The site on this ArnR1-like winged helix-turn-helix domain-containing protein poses a mixed chemical problem. Its largely helical surface interleaves nonpolar side chains with acidic and basic ones, so a nanobody must cover hydrophobic patches without leaving neighboring charges unpartnered. All structures and binding effects described here are computed, not measured.

Target sequence: MAAVVISEHNPNTIVKILETALAGSGATVTKLIDKSHLTEYPDKLKIYLSILENHGLISYHKGDGAYRTTYKGMQFLRTYNRTIELLSNLEKDYK

Starting nanobody: QVQLQESGGGLVQAGGSLRLSCAASGNISSNSYMGWYRQAPGKEREFVAAILLLGSLNYADSVKGRFTISRDNAKNTVYLQMNSLKPEDTAVYYCASYYGEYWGQGTQVTVSS

Predicted structure:
């Protein structure tokens, strides 16, 4: 988490990776590249995956050849969801 | 304290259609993740479709082209339109918020041949 600093990395890209790897049986690298819009930047995806795996947000499963979002990664998504809700509610009050 | 209630399940012939509804109460915003899952007898719960946190839609491969997820923010309701139903789609269908932190009680869908 801390190594994927907002100033250098798009947190929406992290959300896309974790959501893609949460669904079904997880996600192959090909699916992750496509869904995270990193087709032109495959080395960037490798960096995200290394950091996310090192911090326990995603794990590689050799049997499936796929990445799966961990419980900790799912809790990251839940926290992000609540943050977006708070921001949305503040915007409604402004209107 | 999110409460979710599914409806719209029932018995339908193969090739038919059903629309499931998930009415949400509490403080769910139009930007929140909402997902549909299903569980057939003797199988684990599996992902079906979701409106992702950033607004894009995701579908299990087994339902792509047949199922459509949508949201009516005014009614705080998420829908699953199920077309070209197959006996393999027989299951209890659940909606979920916050990536499975809150679940509805489920609605039975039975597809006969």
């Amino acid at each position: 988490m801390a190594a994927v600093v907002i100033s250098e990395h798009n947190p929406n890209t992290i959300v896309k990776i974790l959501e893609t790897a949460l669904a079904g049986s997880g996600a192959t690298v090909t699916k992750l590249i496509d869904k995270s819009h990193l087709t032109e930047y495959p080395d960037k995806l490798k960096i995200y995956l290394s950091i996310l795996e090192n911090h326990g947000l995603i794990s590689y499963h050799k049997g499936d050849g796929a990445y799966r979002t961990t419980y900790k990664g799912m809790q990251f998504l839940r926290t992000y969801n609540r943050t977006i809700e708070l921001l949305s509610n503040l915007e409604k009050d402004y209107k | 304290q999110v409460q979710l209630q599914e409806s719209g399940g029932g018995l339908v012939q193969a090739g038919g259609s059903l629309r499931l509804s998930c009415a949400a109460s509490g403080n769910i915003s139009s930007n929140s993740y909402m997902g549909w899952y299903r569980q057939a007898p003797g199988k684990e719960r599996e992902f079906v479709a979701a409106i992702l946190l950033l607004g894009s839609l995701n579908y299990a491969d087994s339902v792509k082209g047949r199922f459509t997820i949508s949201r009516d923010n005014a009614k705080n309701t998420v829908y699953l339109q199920m077309n070209s139903l197959k006996p393999e789609d027989t299951a209890v269908y659940y909606c979920a918020s916050y990536y499975g932190e809150y679940w509805g009680q489920g609605t039975q869908v039975t597809v006969s041949s």

Numbering is sequential along each chain and follows no antibody scheme. Target residues are labeled as such, and all others belong to the nanobody. Each candidate is compared with the parent sequence, the best design up to that point.

## Candidate 1: Asn31Ser + Leu54Gly

In CDR1, Asn31 contacts target Ile84 and hydrogen-bonds to target Ser88. In CDR2, Leu54 lies against target Asn12, Val15 and Lys16. Predicted binding is essentially unchanged, and the parent stays. Ser31 only grazes the target and Gly54 makes no stable contact, but a new hydrogen bond from Ser56 to target Lys16 may compensate.

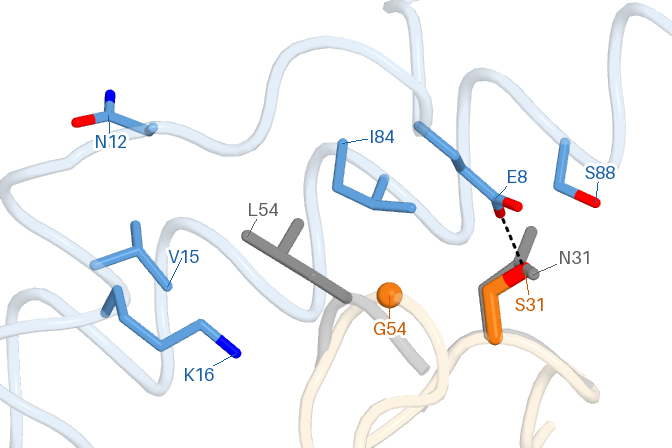
Leu54Gly and Asn31Ser near target Asn12, Val15, Lys16, Ile84 and Ser88, with old side chains gray, new ones orange and target residues blue. Each close-up shows one of several predicted models, with close polar atoms joined by dashes; the text counts only contacts that most of the models share.

## Candidate 2: Ser32Asn + Tyr33Glu

Ser32 hydrogen-bonds to target Asn81 and Glu85, and the Tyr33 backbone also bonds to that asparagine. Predicted binding is weaker. No reliable pose emerges, so contacts cannot explain the loss.

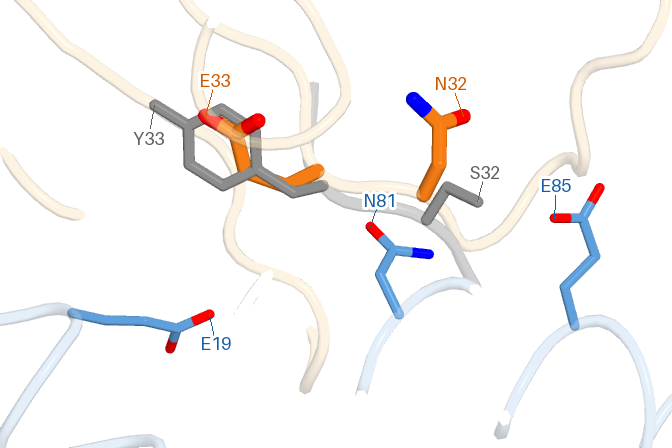
Tyr33Glu and Ser32Asn with target Glu19, Asn81 and Glu85.

## Candidate 3: Tyr33Phe + Leu52Phe

Tyr33 binds target Asn81 through its backbone, while Leu52 in CDR2 rests on target Glu19. Predicted binding stays about level, and the parent is retained. Both contacts persist, suggesting that neither depends on the exact side chain.

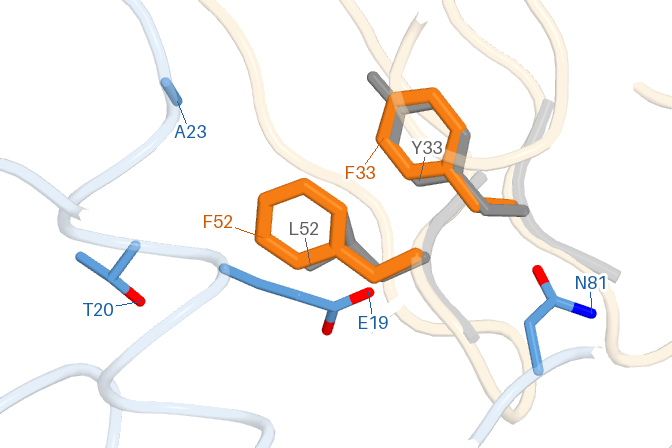
Tyr33Phe and Leu52Phe with target Glu19, Thr20, Ala23 and Asn81.

## Candidate 4: Ser32Ala + Tyr102Trp

Ser32 bonds to target Asn81 and Glu85, whereas Tyr102 in CDR3 only brushes target Arg82. The pair weakens predicted binding, and the complex cannot be modeled with confidence. Candidate 2 also removes Ser32, hinting that its hydroxyl helps position the starting design, though neither candidate isolates it.

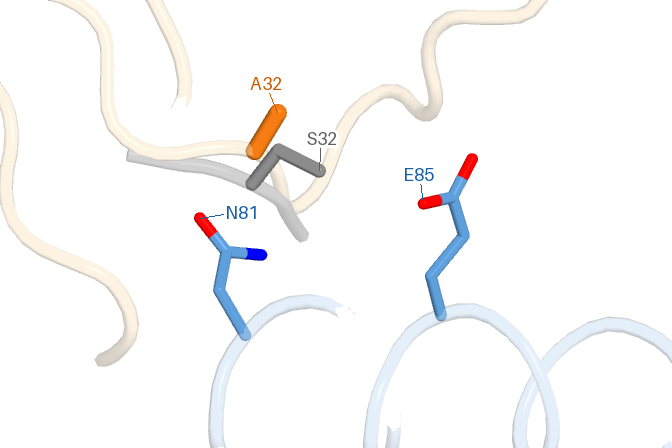
Ser32Ala with target Asn81 and Glu85.

## Candidate 5: Leu52Gly + Gly100Leu

Leu52 contacts target Glu19, and Gly100 in CDR3 scarcely reaches target Arg78. Predicted binding is stronger, making this the parent sequence.

Leu100 meets target Met74, a natural nonpolar partner, while Gly52 makes little contact. Tyr33 gains target Leu22, framework Phe47 gains target Gly24, and the Leu57 backbone bonds to target Lys35. Ser29, Asn31 and Ser32 each lose a contact. Removing bulk in one loop and adding it in another may let the nanobody settle differently.

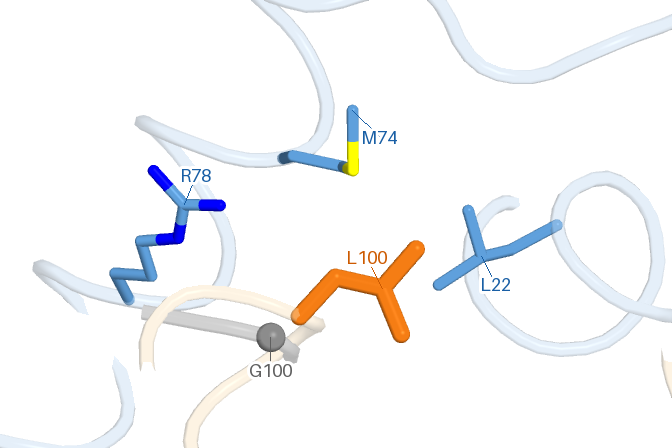
Gly100Leu with target Leu22, Met74 and Arg78.

## Candidate 6: Asn58Phe + Tyr98Asp

Asn58 in CDR2 touches target Ala23. Tyr98 in CDR3 lies across target Asn81, Arg82 and Glu85, hydrogen-bonding to the last two and, through its backbone, to target Arg78. Predicted binding strengthens, and both mutations carry forward.

Phe58 covers target Glu19, Thr20 and Ala23, while Asp98 keeps only the backbone bond. The ring's broader coverage may outweigh the lost contacts, and an acid may suit the nearby arginines.

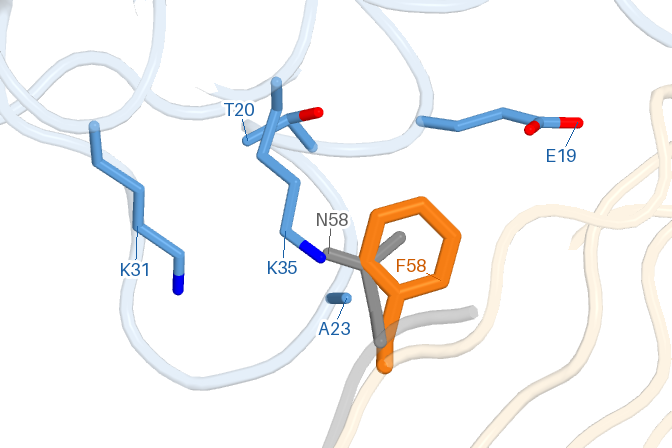
Asn58Phe with target Glu19, Thr20, Ala23 and Lys35.

## Candidate 7: Ser32Asp + Leu54Glu

Ser32 now sits at the margin of target Asn81, and Leu54 covers target Asn12, Val15 and Lys16. Predicted binding is much weaker. Asp32 remains peripheral, and Glu54 trades the packing for a hydrogen bond to target Asn12. Since glycine at 54 was tolerated earlier, the cost may lie in partly burying the new charges.

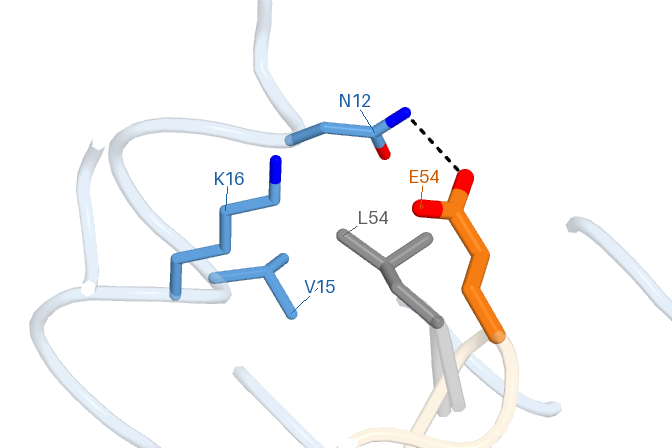
Leu54Glu with target Asn12, Val15 and Lys16.

## Candidate 8: Phe58Tyr + Tyr99Phe

Phe58 lies on target Glu19, Thr20 and Ala23. Tyr99 in CDR3 hydrogen-bonds to target Glu19 and nestles among target Leu22, Met74, Leu77 and Arg78. Moving a hydroxyl between these rings gives weaker predicted binding. Tyr58 gains a bond to target Glu19, but Phe99 loses its own, and Leu54 loses its packing. The two hydroxyls appear not to be interchangeable.

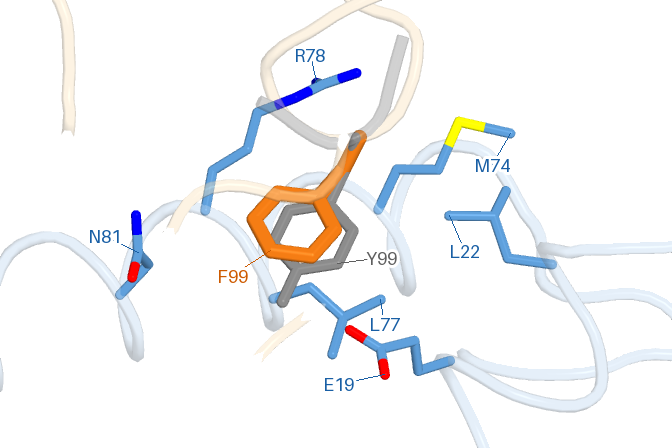
Tyr99Phe with target Glu19, Leu22, Met74, Leu77 and Arg78.

## Candidate 9: Leu53Arg + Tyr99Phe

Leu53 in CDR2 contacts target Val15, Tyr80 and Asn81. Its backbone and the Tyr99 side chain both bond to target Glu19. Predicted binding is weaker here too. Arg53 preserves much of the packing and bonds to target Asn81, while Phe99 again lacks the glutamate bond. That shared loss implicates the hydroxyl, although the arginine may contribute.

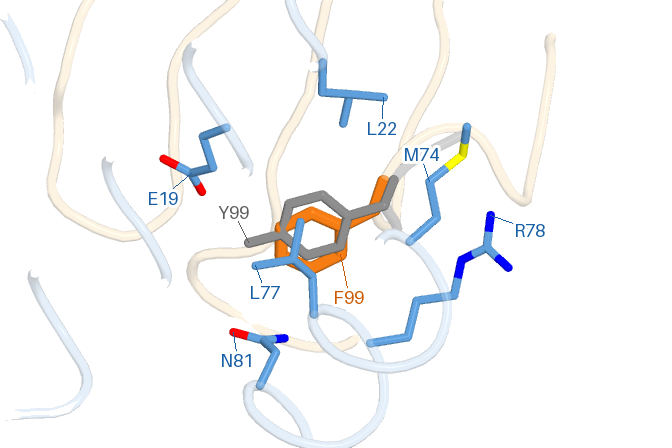
Tyr99Phe with target Glu19, Leu22, Leu77, Arg78 and Asn81.

## Candidate 10: Gly52Asp + Phe58Gln

Gly52 hardly touches target Glu19, whereas Phe58 covers it along with target Thr20 and Ala23. Predicted binding becomes far weaker. Asp52 forms a salt bridge with target Lys16 but sits close to the like-charged glutamate, and Gln58 makes only glancing contacts. Repulsion and lost packing probably outweigh the new ion pair.

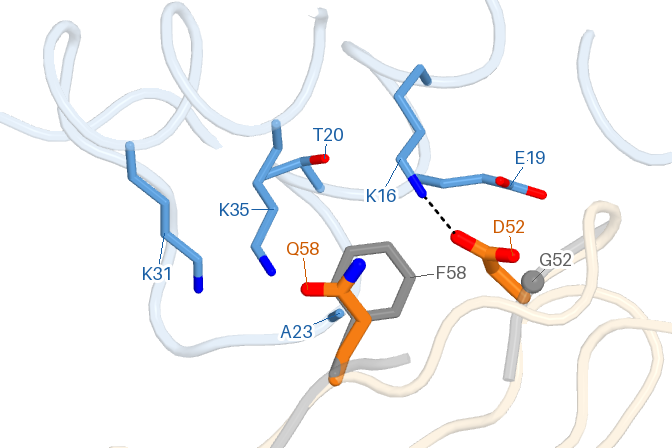
Phe58Gln and Gly52Asp with target Lys16, Glu19, Thr20 and Ala23.

## Candidate 11: Ser29Pro + Glu101Tyr

Ser29 in CDR1 hydrogen-bonds to target Asn81, and Glu101 in CDR3 forms a salt bridge with target Arg78. The result is stronger predicted binding and a new parent sequence.

Pro29 rests on target Asn81, Arg82 and Glu85, and Tyr101 lies against target Arg78, although Asp98 and Tyr99 lose their backbone bonds to it. Asn31 and Ser32 gain bonds to target Asn81, and Leu53 reaches target Ile84. Proline may steady CDR1, but its effect cannot be separated from the tyrosine's.

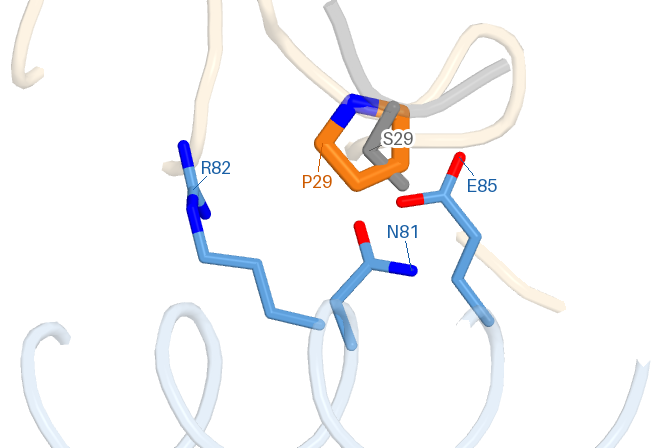
Ser29Pro with target Asn81, Arg82 and Glu85.

## Candidate 12: Phe58Met + Tyr99Ser

Phe58 spans target Glu19, Thr20, Ala23 and Lys35, while Tyr99 bonds to the glutamate and occupies the patch around target Leu22 and Leu77. Predicted binding is much weaker without these rings. Met58 retains only target Glu19 and Ser99 only target Leu77, so lost packing is the likely cause.

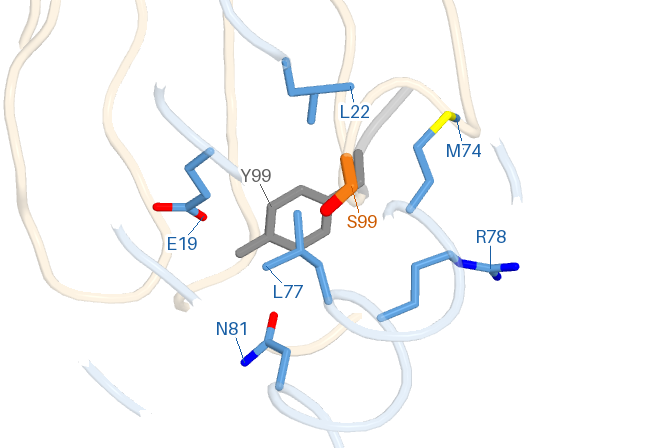
Tyr99Ser with target Glu19, Leu22, Met74, Leu77 and Arg78.

## Candidate 13: Gly52Ser + Leu57Phe

Gly52 just reaches target Glu19, and the Leu57 backbone bonds to target Lys35. Predicted binding weakens sharply, even though Ser52 bonds to the glutamate and Phe57 keeps the backbone bond. Leu53 loses target Val15 and Ile84, and Tyr99 loses target Met74, suggesting that added bulk at one or both positions unseats this parent's loops.

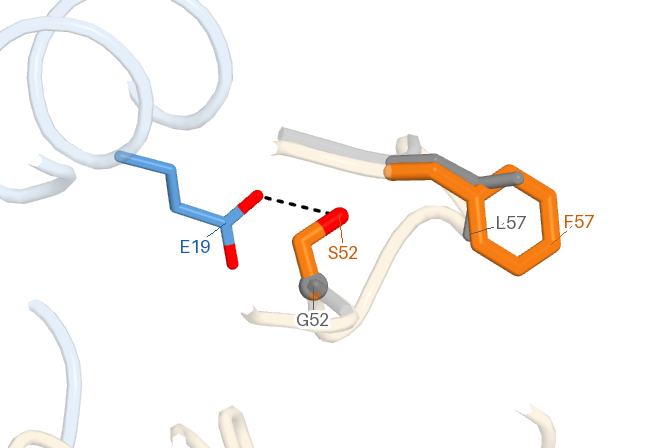
Leu57Phe and Gly52Ser with target Glu19.

## Candidate 14: Asp98Gly + Tyr101Leu

Both old residues contact target Arg78, and Asp98 now forms a salt bridge with target Arg82. Predicted binding is weaker. Leu101 still touches target Arg78 and backbone bonds to that arginine return, but the salt bridge disappears and CDR1 loses contacts. The arginines may favor the acid and aromatic ring together.

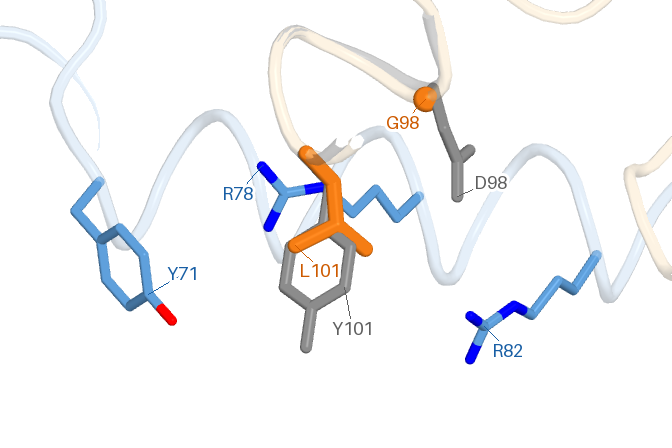
Asp98Gly and Tyr101Leu with target Tyr71, Arg78 and Arg82.

## Candidate 15: Tyr99Asn + Tyr101Arg

Tyr99 links target Glu19 to the nonpolar patch, and Tyr101 rests on target Arg78. Far weaker predicted binding follows. Asn99 still touches target Leu22, Met74 and Leu77 but misses the glutamate. Arg101 makes little contact, and Asp98 loses its salt bridge. Asparagine is probably too short, and arginine may be repelled by the basic surface.

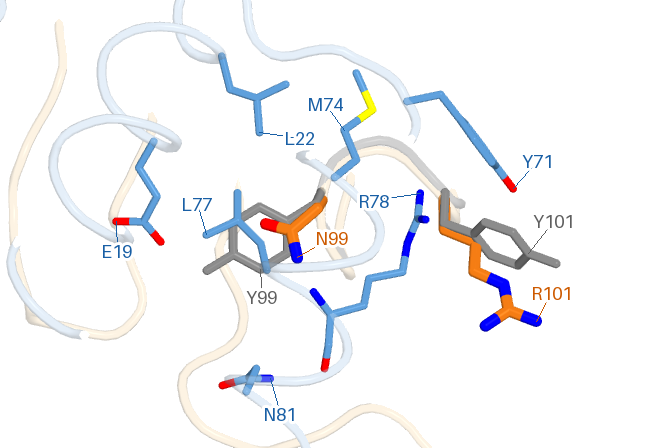
Tyr99Asn and Tyr101Arg with target Glu19, Leu22, Met74, Leu77 and Arg78.

## Candidate 16: Pro29Ser + Leu54Phe

Pro29 contacts target Asn81, Arg82 and Glu85, and Leu54 contacts target Asn12, Val15 and Lys16. Predicted binding is weaker. Ser29 regains its bond to target Asn81, but Asn31 and Ser32 lose theirs, consistent with proline organizing CDR1. Phe54 loses target Lys16 and may share responsibility.

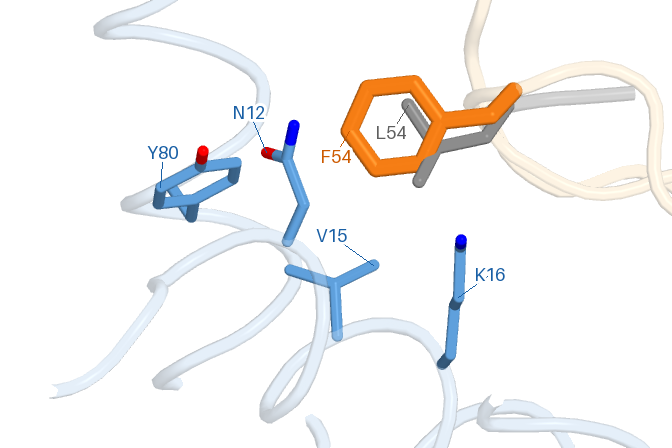
Leu54Phe with target Asn12, Val15, Lys16 and Tyr80.

## The resulting design

Candidate 11 is the best overall, carrying Ser29Pro + Leu52Gly + Asn58Phe + Tyr98Asp + Gly100Leu + Glu101Tyr. Its interface is modeled with confidence, and predicted binding is much stronger than at the start.

Final nanobody: QVQLQESGGGLVQAGGSLRLSCAASGNIPSNSYMGWYRQAPGKEREFVAAIGLLGSLFYADSVKGRFTISRDNAKNTVYLQMNSLKPEDTAVYYCASDYLYYWGQGTQVTVSS

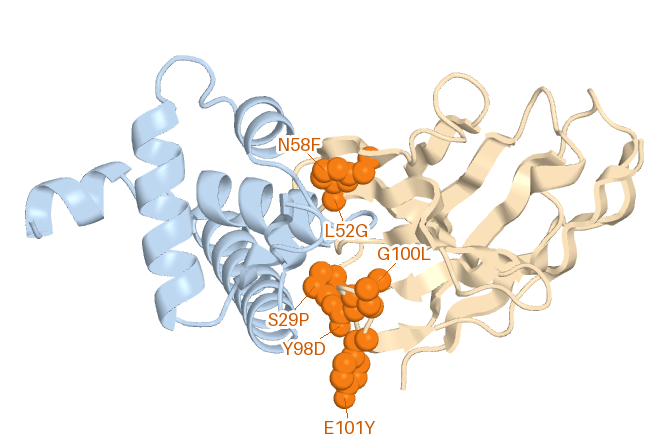
The final complex, with the target pale blue, the nanobody pale orange and side chains that differ from the start as orange spheres.

## What the predictions favor

Because mutations come in pairs, individual preferences remain inferences. The predictions favor tyrosine at 99, whose ring covers target Leu22, Met74 and Leu77 while its hydroxyl reaches target Glu19. Nonpolar side chains extend this core: leucine at 100, phenylalanine at 58 over target Thr20 and Ala23, and leucines at 53 and 54 around target Val15. Target Arg78 and Arg82 suit an acid at 98 and an aromatic ring at 101. Target Asn81 is well served by proline at 29 and small hydrogen-bonding side chains at 31 and 32.

The predictions argue against replacing Tyr99, shrinking the ring at 58, or restoring a side chain at 52 once the loops have settled around glycine. They also disfavor acids at 32, 52 and 54 and arginine at 53 or 101. An extra hydrogen bond or salt bridge is a poor trade when it disturbs the surrounding packing.